Student: The target is a bacterial N-acetyltransferase, with this sequence: MPYPIHHQEEDSKGAFYVEKLGQRIAEMTYSRTNASMIIIDHTDVDESLRGEGVGRQLLDALVAWARSSGTKVLPLCPFAKAQFGKDASIRDVLV

The starting minibinder reads: SYPERQKLTRQIKPLIPRLDSDSREIKLDALEDLRILKDQMAETEEGEDVARLYEYQKKKVLQ

Co-folded model of the target and the binder:
């Protein structure tokens, strides 16, 4: 992927995202429920990135972070939910 | 839809700290509230996620 993935969390809200010229052109957003659990509530990928697998790359970054931080994930977002549904290798962080 | 997921998120968030309480009474009360939410969501796409959350929390609370 040509863009680095950034991670930000503030006030119990967070995102993994990609920027271009100061604008988020792709993001996966979550709400934190406690120190060890988050809810993924939205995924949005700009049309210019279509076909590049950016949504999955955002999820992979989130999963890696969840593993290293001991965080469990409740994926309400349809994209993330579908990925967990078809890929057993990432279900270790699933609630 | 995203508005519905935001509403559900707002319903779940306050339950989790109560389920983490040192008080067994507070935990059980919150678990019952989560069970009611699970039943309310049973016919929705999100229903399986809420049910999985309920079983996860139930196991932790009742151990």
């Amino acid at each position: 992927m040509p863009y680095p993935i950034h991670h930000q969390e503030e006030d119990s809200k967070g995102a993994f995202y990609v920027e271009k010229l100061g604008q988020r052109i792709a993001e996966m957003t979550y709400s934190r429920t406690n120190a060890s659990m988050i809810i993924i509530d939205h995924t949005d990928v700009d049309e210019s990135l279509r076909g590049e697998g950016v949504g999955r790359q955002l999820l992979d970054a989130l999963v890696a972070w969840a593993r290293s931080s001991g965080t469990k994930v409740l994926p309400l977002c349809p994209f993330a939910k579908a990925q967990f549904g078809k890929d057993a290798s990432i279900r270790d962080v699933l609630v | 839809s995203y508005p519905e997921r935001q509403k559900l998120t707002r319903q779940i968030k306050p339950l989790i700290p109560r389920l983490d309480s040192d008080s067994r009474e507070i935990k059980l009360d919150a678990l019952e509230d989560l069970r009611i939410l699970k039943d309310q969501m049973a016919e929705t796409e999100e229903g399986e996620d809420v049910a999985r959350l309920y079983e996860y929390q139930k196991k932790k609370v009742l151990q």

Tutor: Every effect we discuss is a computed assessment of a predicted structure, not a measurement.

Student: What does E48Y/D49Y do in the binder's third helix?

Tutor: Predicted affinity falls, so the starting design remains the current lead. Both acidic residues form salt bridges with the target's Lys81. Tyr49 lies against the target's Pro75, Lys81 and Leu94, but Tyr48 finds no stable partner. The binder's Glu45 and Glu46 take over the pairing with that lysine, apparently without making up the loss.

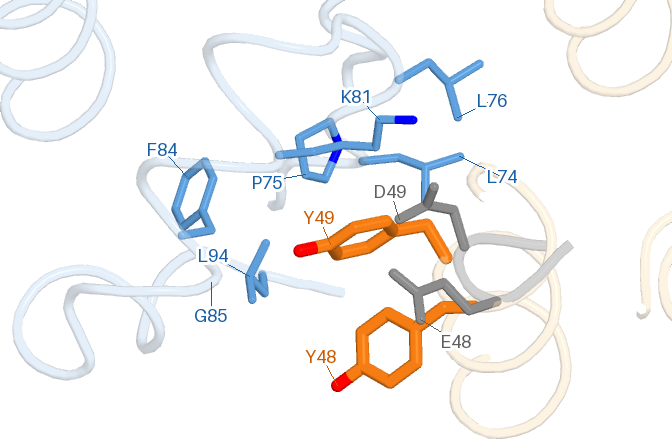
E48Y/D49Y near target Pro75, Leu76, Lys81 and Leu94, with old side chains gray, new ones orange and target residues blue. These views use one predicted model apiece and draw its polar contacts as dashes; only those that persist from model to model count as bonds in the text.

Student: And I12R, in the first helix?

Tutor: The calculation strongly disfavors it. The binder's Ile12 rests on the target's Ile39, whereas the mutant cannot be placed reliably on the target. A long, charged side chain probably suits this hydrophobic spot poorly.

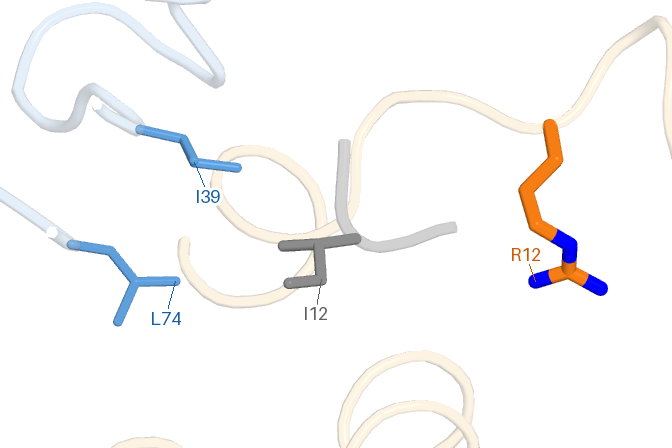
I12R laid onto the earlier design's pose, beside target Ile39 and Leu74.

Student: What about Q6M/K13I in the same helix?

Tutor: Predicted affinity rises, and this mutant becomes the current lead. The binder's Gln6 has no lasting contact, while Met6 reaches the target's Asp41. Lys13 leans on the target's Ser31, while its replacement only grazes Ser31 and Thr33. The added methionine packing may help, but the swaps come together, so neither can take the credit.

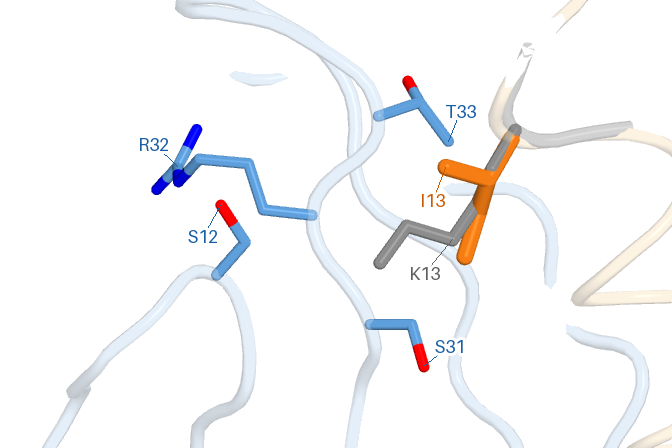
K13I beside target Ser31, Arg32 and Thr33.

Student: How does T9V fare?

Tutor: It is favored by the calculation and joins the current lead. Both side chains sit against the target's Ile39. Valine keeps threonine's branched shape but has a methyl in place of the hydroxyl, which plausibly suits a nonpolar neighbor better. The binder's Arg5 also gains contact with the target's Cys77, and its Glu48 recovers a salt bridge to target Lys81 that is missing in the previous mutant.

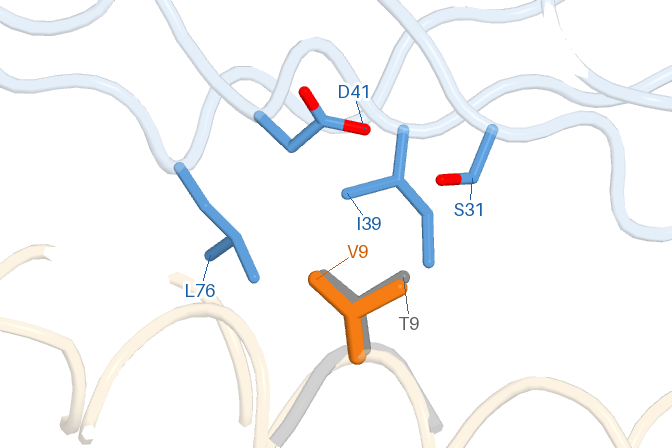
T9V among target Ser31, Ile39, Asp41 and Leu76.

Student: What happens with R5Y/D49S, which spans the first and third helices?

Tutor: Predicted affinity falls sharply. The binder's Arg5 hydrogen-bonds to the target's His42 and Asp41 backbone, and lies along Leu76, Cys77 and Pro78. Tyrosine retains some packing but neither bond. Ser49 gives up aspartate's salt bridge to target Lys81, instead touching Leu74 and bonding to the Pro75 backbone. This mutant alone cannot show which swap is responsible.

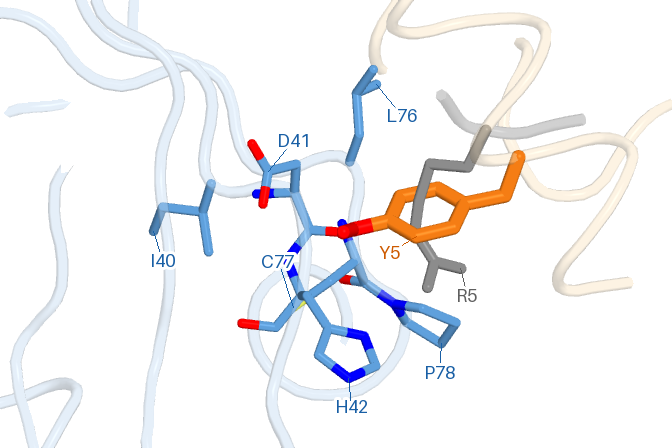
R5Y beside target Asp41, His42, Leu76, Cys77 and Pro78.

Student: And M6I?

Tutor: That swap is disfavored. Isoleucine meets the target's Asp41 just as methionine does, so the contacts don't explain the difference.

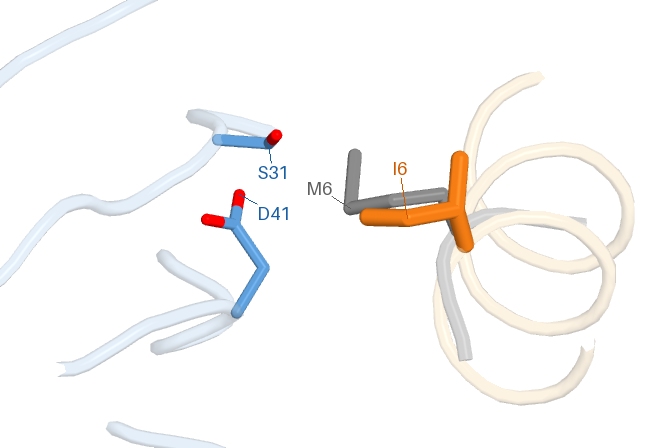
M6I next to target Ser31 and Asp41.

Student: What does L53E do in the third helix?

Tutor: It brings a large fall in predicted affinity. The binder's Leu53 nestles among the target's Met37, Leu74 and Val95, and with glutamate there is no trustworthy arrangement of the complex. The likely cause is the cost of burying a charge among hydrophobic side chains.

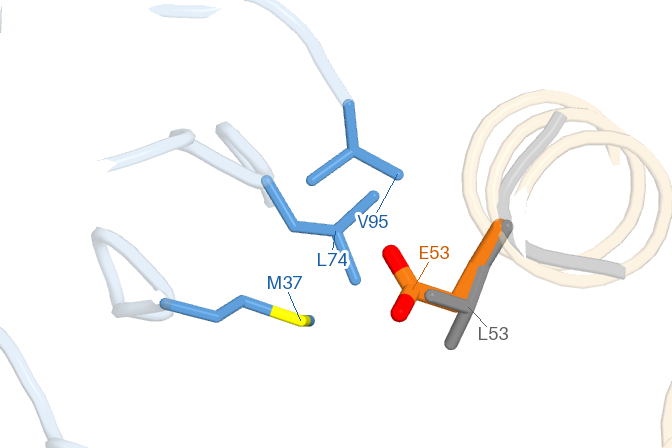
L53E laid onto the earlier design's pose, with target Met37, Leu74 and Val95.

Student: How about E46M/R52Y, also in that helix?

Tutor: Predicted affinity is about level, and the current lead stands. Tyr52 preserves arginine's contact with the target's Val95, including the hydrogen bond to its backbone. Met46 loses glutamate's contact with target Leu76, and the binder's Glu48 lets go of target Lys81. Together these changes seem tolerable, though opposing effects could cancel.

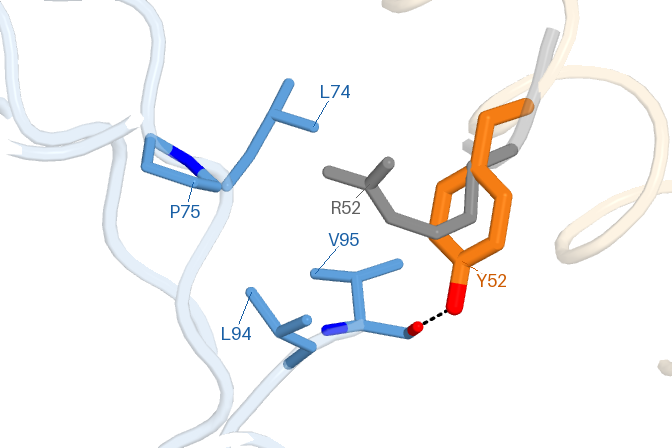
R52Y near target Leu94 and Val95.

Student: What comes of M6R?

Tutor: The calculation disfavors it, so the binder keeps Met6. One might expect arginine to pair with the target's Asp41, but it settles on no target residue, and methionine's packing is lost. A nearby opposite charge does not guarantee a salt bridge.

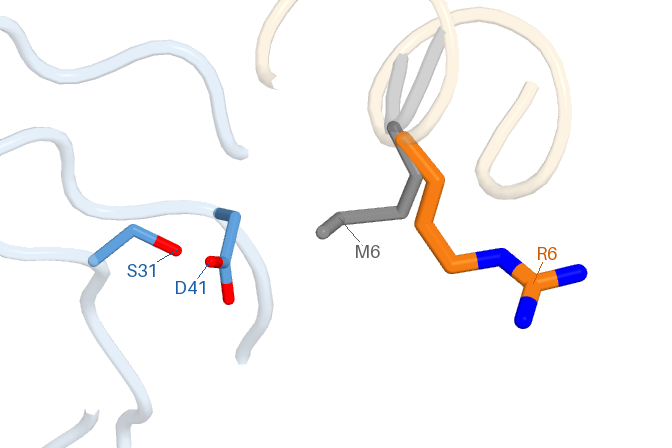
M6R next to target Ser31 and Asp41.

Student: And R5N?

Tutor: Predicted affinity falls. Asparagine hydrogen-bonds to the target's backbone at Asp41 and Leu76, but loses the bond to His42 and the packing against Cys77 and Pro78. This single swap suggests that arginine's reach matters, letting it cover that surface while its tip makes polar contacts.

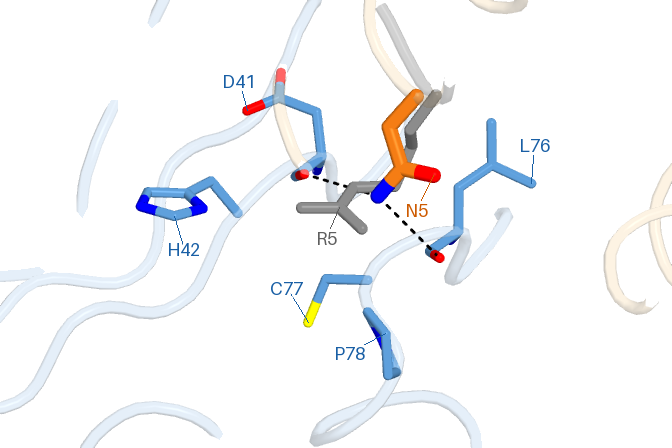
R5N among target Asp41, His42, Leu76, Cys77 and Pro78.

Student: What is the effect of P17A/D49S?

Tutor: The pair is favored, and both swaps enter the current lead. In the first helix, Pro17 only brushes the target's Thr33, and Ala17 has no persistent contact, though alanine generally suits a helix better. Ser49 again trades target Leu76 and the Lys81 salt bridge for Leu74 and a hydrogen bond to the Pro75 backbone. The binder's Glu48 loses its salt bridge too. Neither swap is isolated, but the result hints that tyrosine is the trouble in R5Y/D49S.

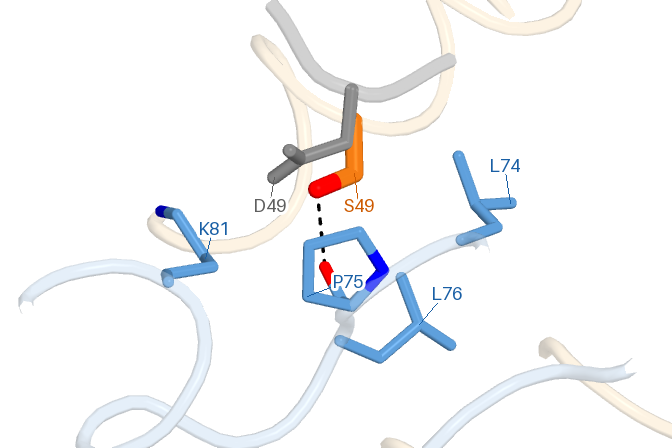
D49S beside target Leu74, Pro75, Leu76 and Lys81.

Student: What about E45D, in the loop before the third helix?

Tutor: The calculation is essentially indifferent, so the binder keeps Glu45. Either residue bonds to the target's Lys81 through its own backbone, which may be why side-chain length matters little.

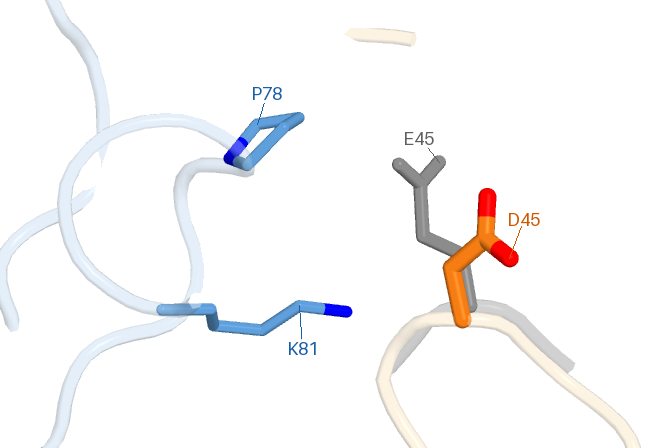
E45D near target Pro78 and Lys81.

Student: How does V9I/S49A compare?

Tutor: Predicted affinity hardly moves, and neither swap is kept. The larger Ile9 still meets the target's Ile39 and also reaches Ser31, Asp41 and Leu76. Ala49 stays against target Leu74 but has no hydroxyl to bond with Pro75, and the binder's Arg5 loses its bond to target His42. Extra packing may offset the lost hydrogen bonds.

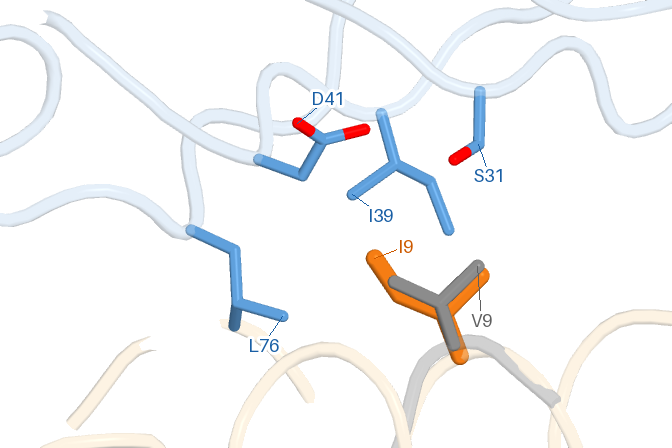
V9I among target Ser31, Ile39, Asp41 and Leu76.

Student: And R5M/R52H?

Tutor: This mutant is disfavored by the calculation. Met5 touches the target's Asp41 and Leu76 but makes none of arginine's hydrogen bonds. His52 just skims the target's Val95, whereas Arg52 lies against Leu94 and Val95 and bonds to the latter's backbone. Either loss could contribute, and a restored salt bridge from binder Glu48 to target Lys81 does not rescue the pair.

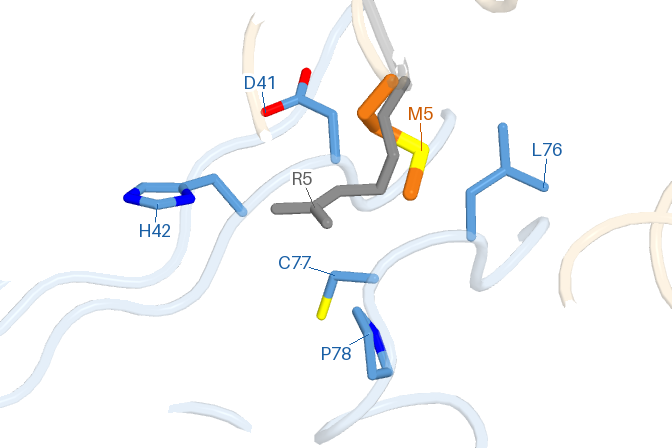
R5M beside target Asp41, His42, Leu76, Cys77 and Pro78.

Student: What does E48D do?

Tutor: It leaves predicted affinity about the same, and the current lead stays. The binder's Glu48 now has only a glancing contact with the target's Lys81, so the shorter aspartate probably sacrifices little by losing it.

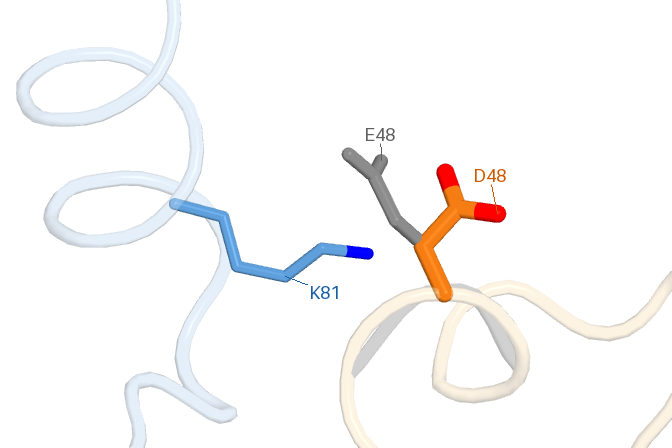
E48D near target Lys81.

Student: And E46Q?

Tutor: The calculation shows no real preference, so the binder retains Glu46. Glutamine keeps the contact with the target's Leu76 and adds a hydrogen bond to its backbone. The contacts don't reveal why that brings no gain.

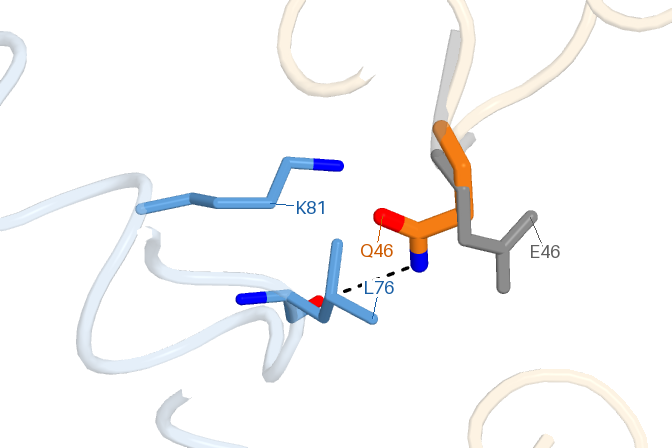
E46Q beside target Leu76 and Lys81.

Student: Which design comes out best overall?

Tutor: The one carrying Q6M/T9V/K13I/P17A/D49S, which has a confidently modelled interface and is strongly favored over the start. Its sequence is: SYPERMKLVRQIIPLIARLDSDSREIKLDALEDLRILKDQMAETEEGESVARLYEYQKKKVLQ

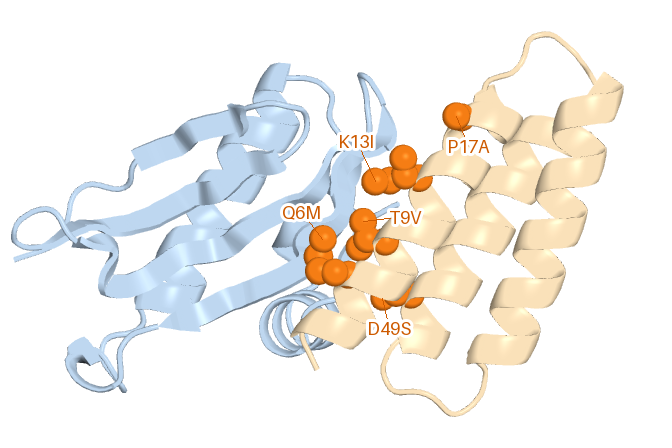
The whole final complex, with the target pale blue, the binder pale orange and side chains that differ from the start as orange spheres.

Student: So what does this target want from a binder?

Tutor: The predictions favor hydrophobic side chains on its nonpolar strand residues: binder Val9 and Ile12 against target Ile39, and binder Leu53 against target Met37 and Leu74. They also favor a long hydrogen-bond donor at binder position 5, where arginine spans the target's Asp41, His42 and Leu76 to Pro78. At position 6, flexible methionine is preferred to isoleucine or arginine.

The best design also bonds to the target's backbone, at Pro75 through a small serine at position 49 and at Val95 through arginine at position 52, although alanine and tyrosine, respectively, are tolerated within paired swaps. Conservative changes at binder positions 45, 46 and 48 matter little, and salt bridges to target Lys81 appear dispensable. The predictions argue against shortening the binder's Arg5, against placing tyrosines at both 48 and 49, and especially against putting charge at the hydrophobic positions 12 and 53.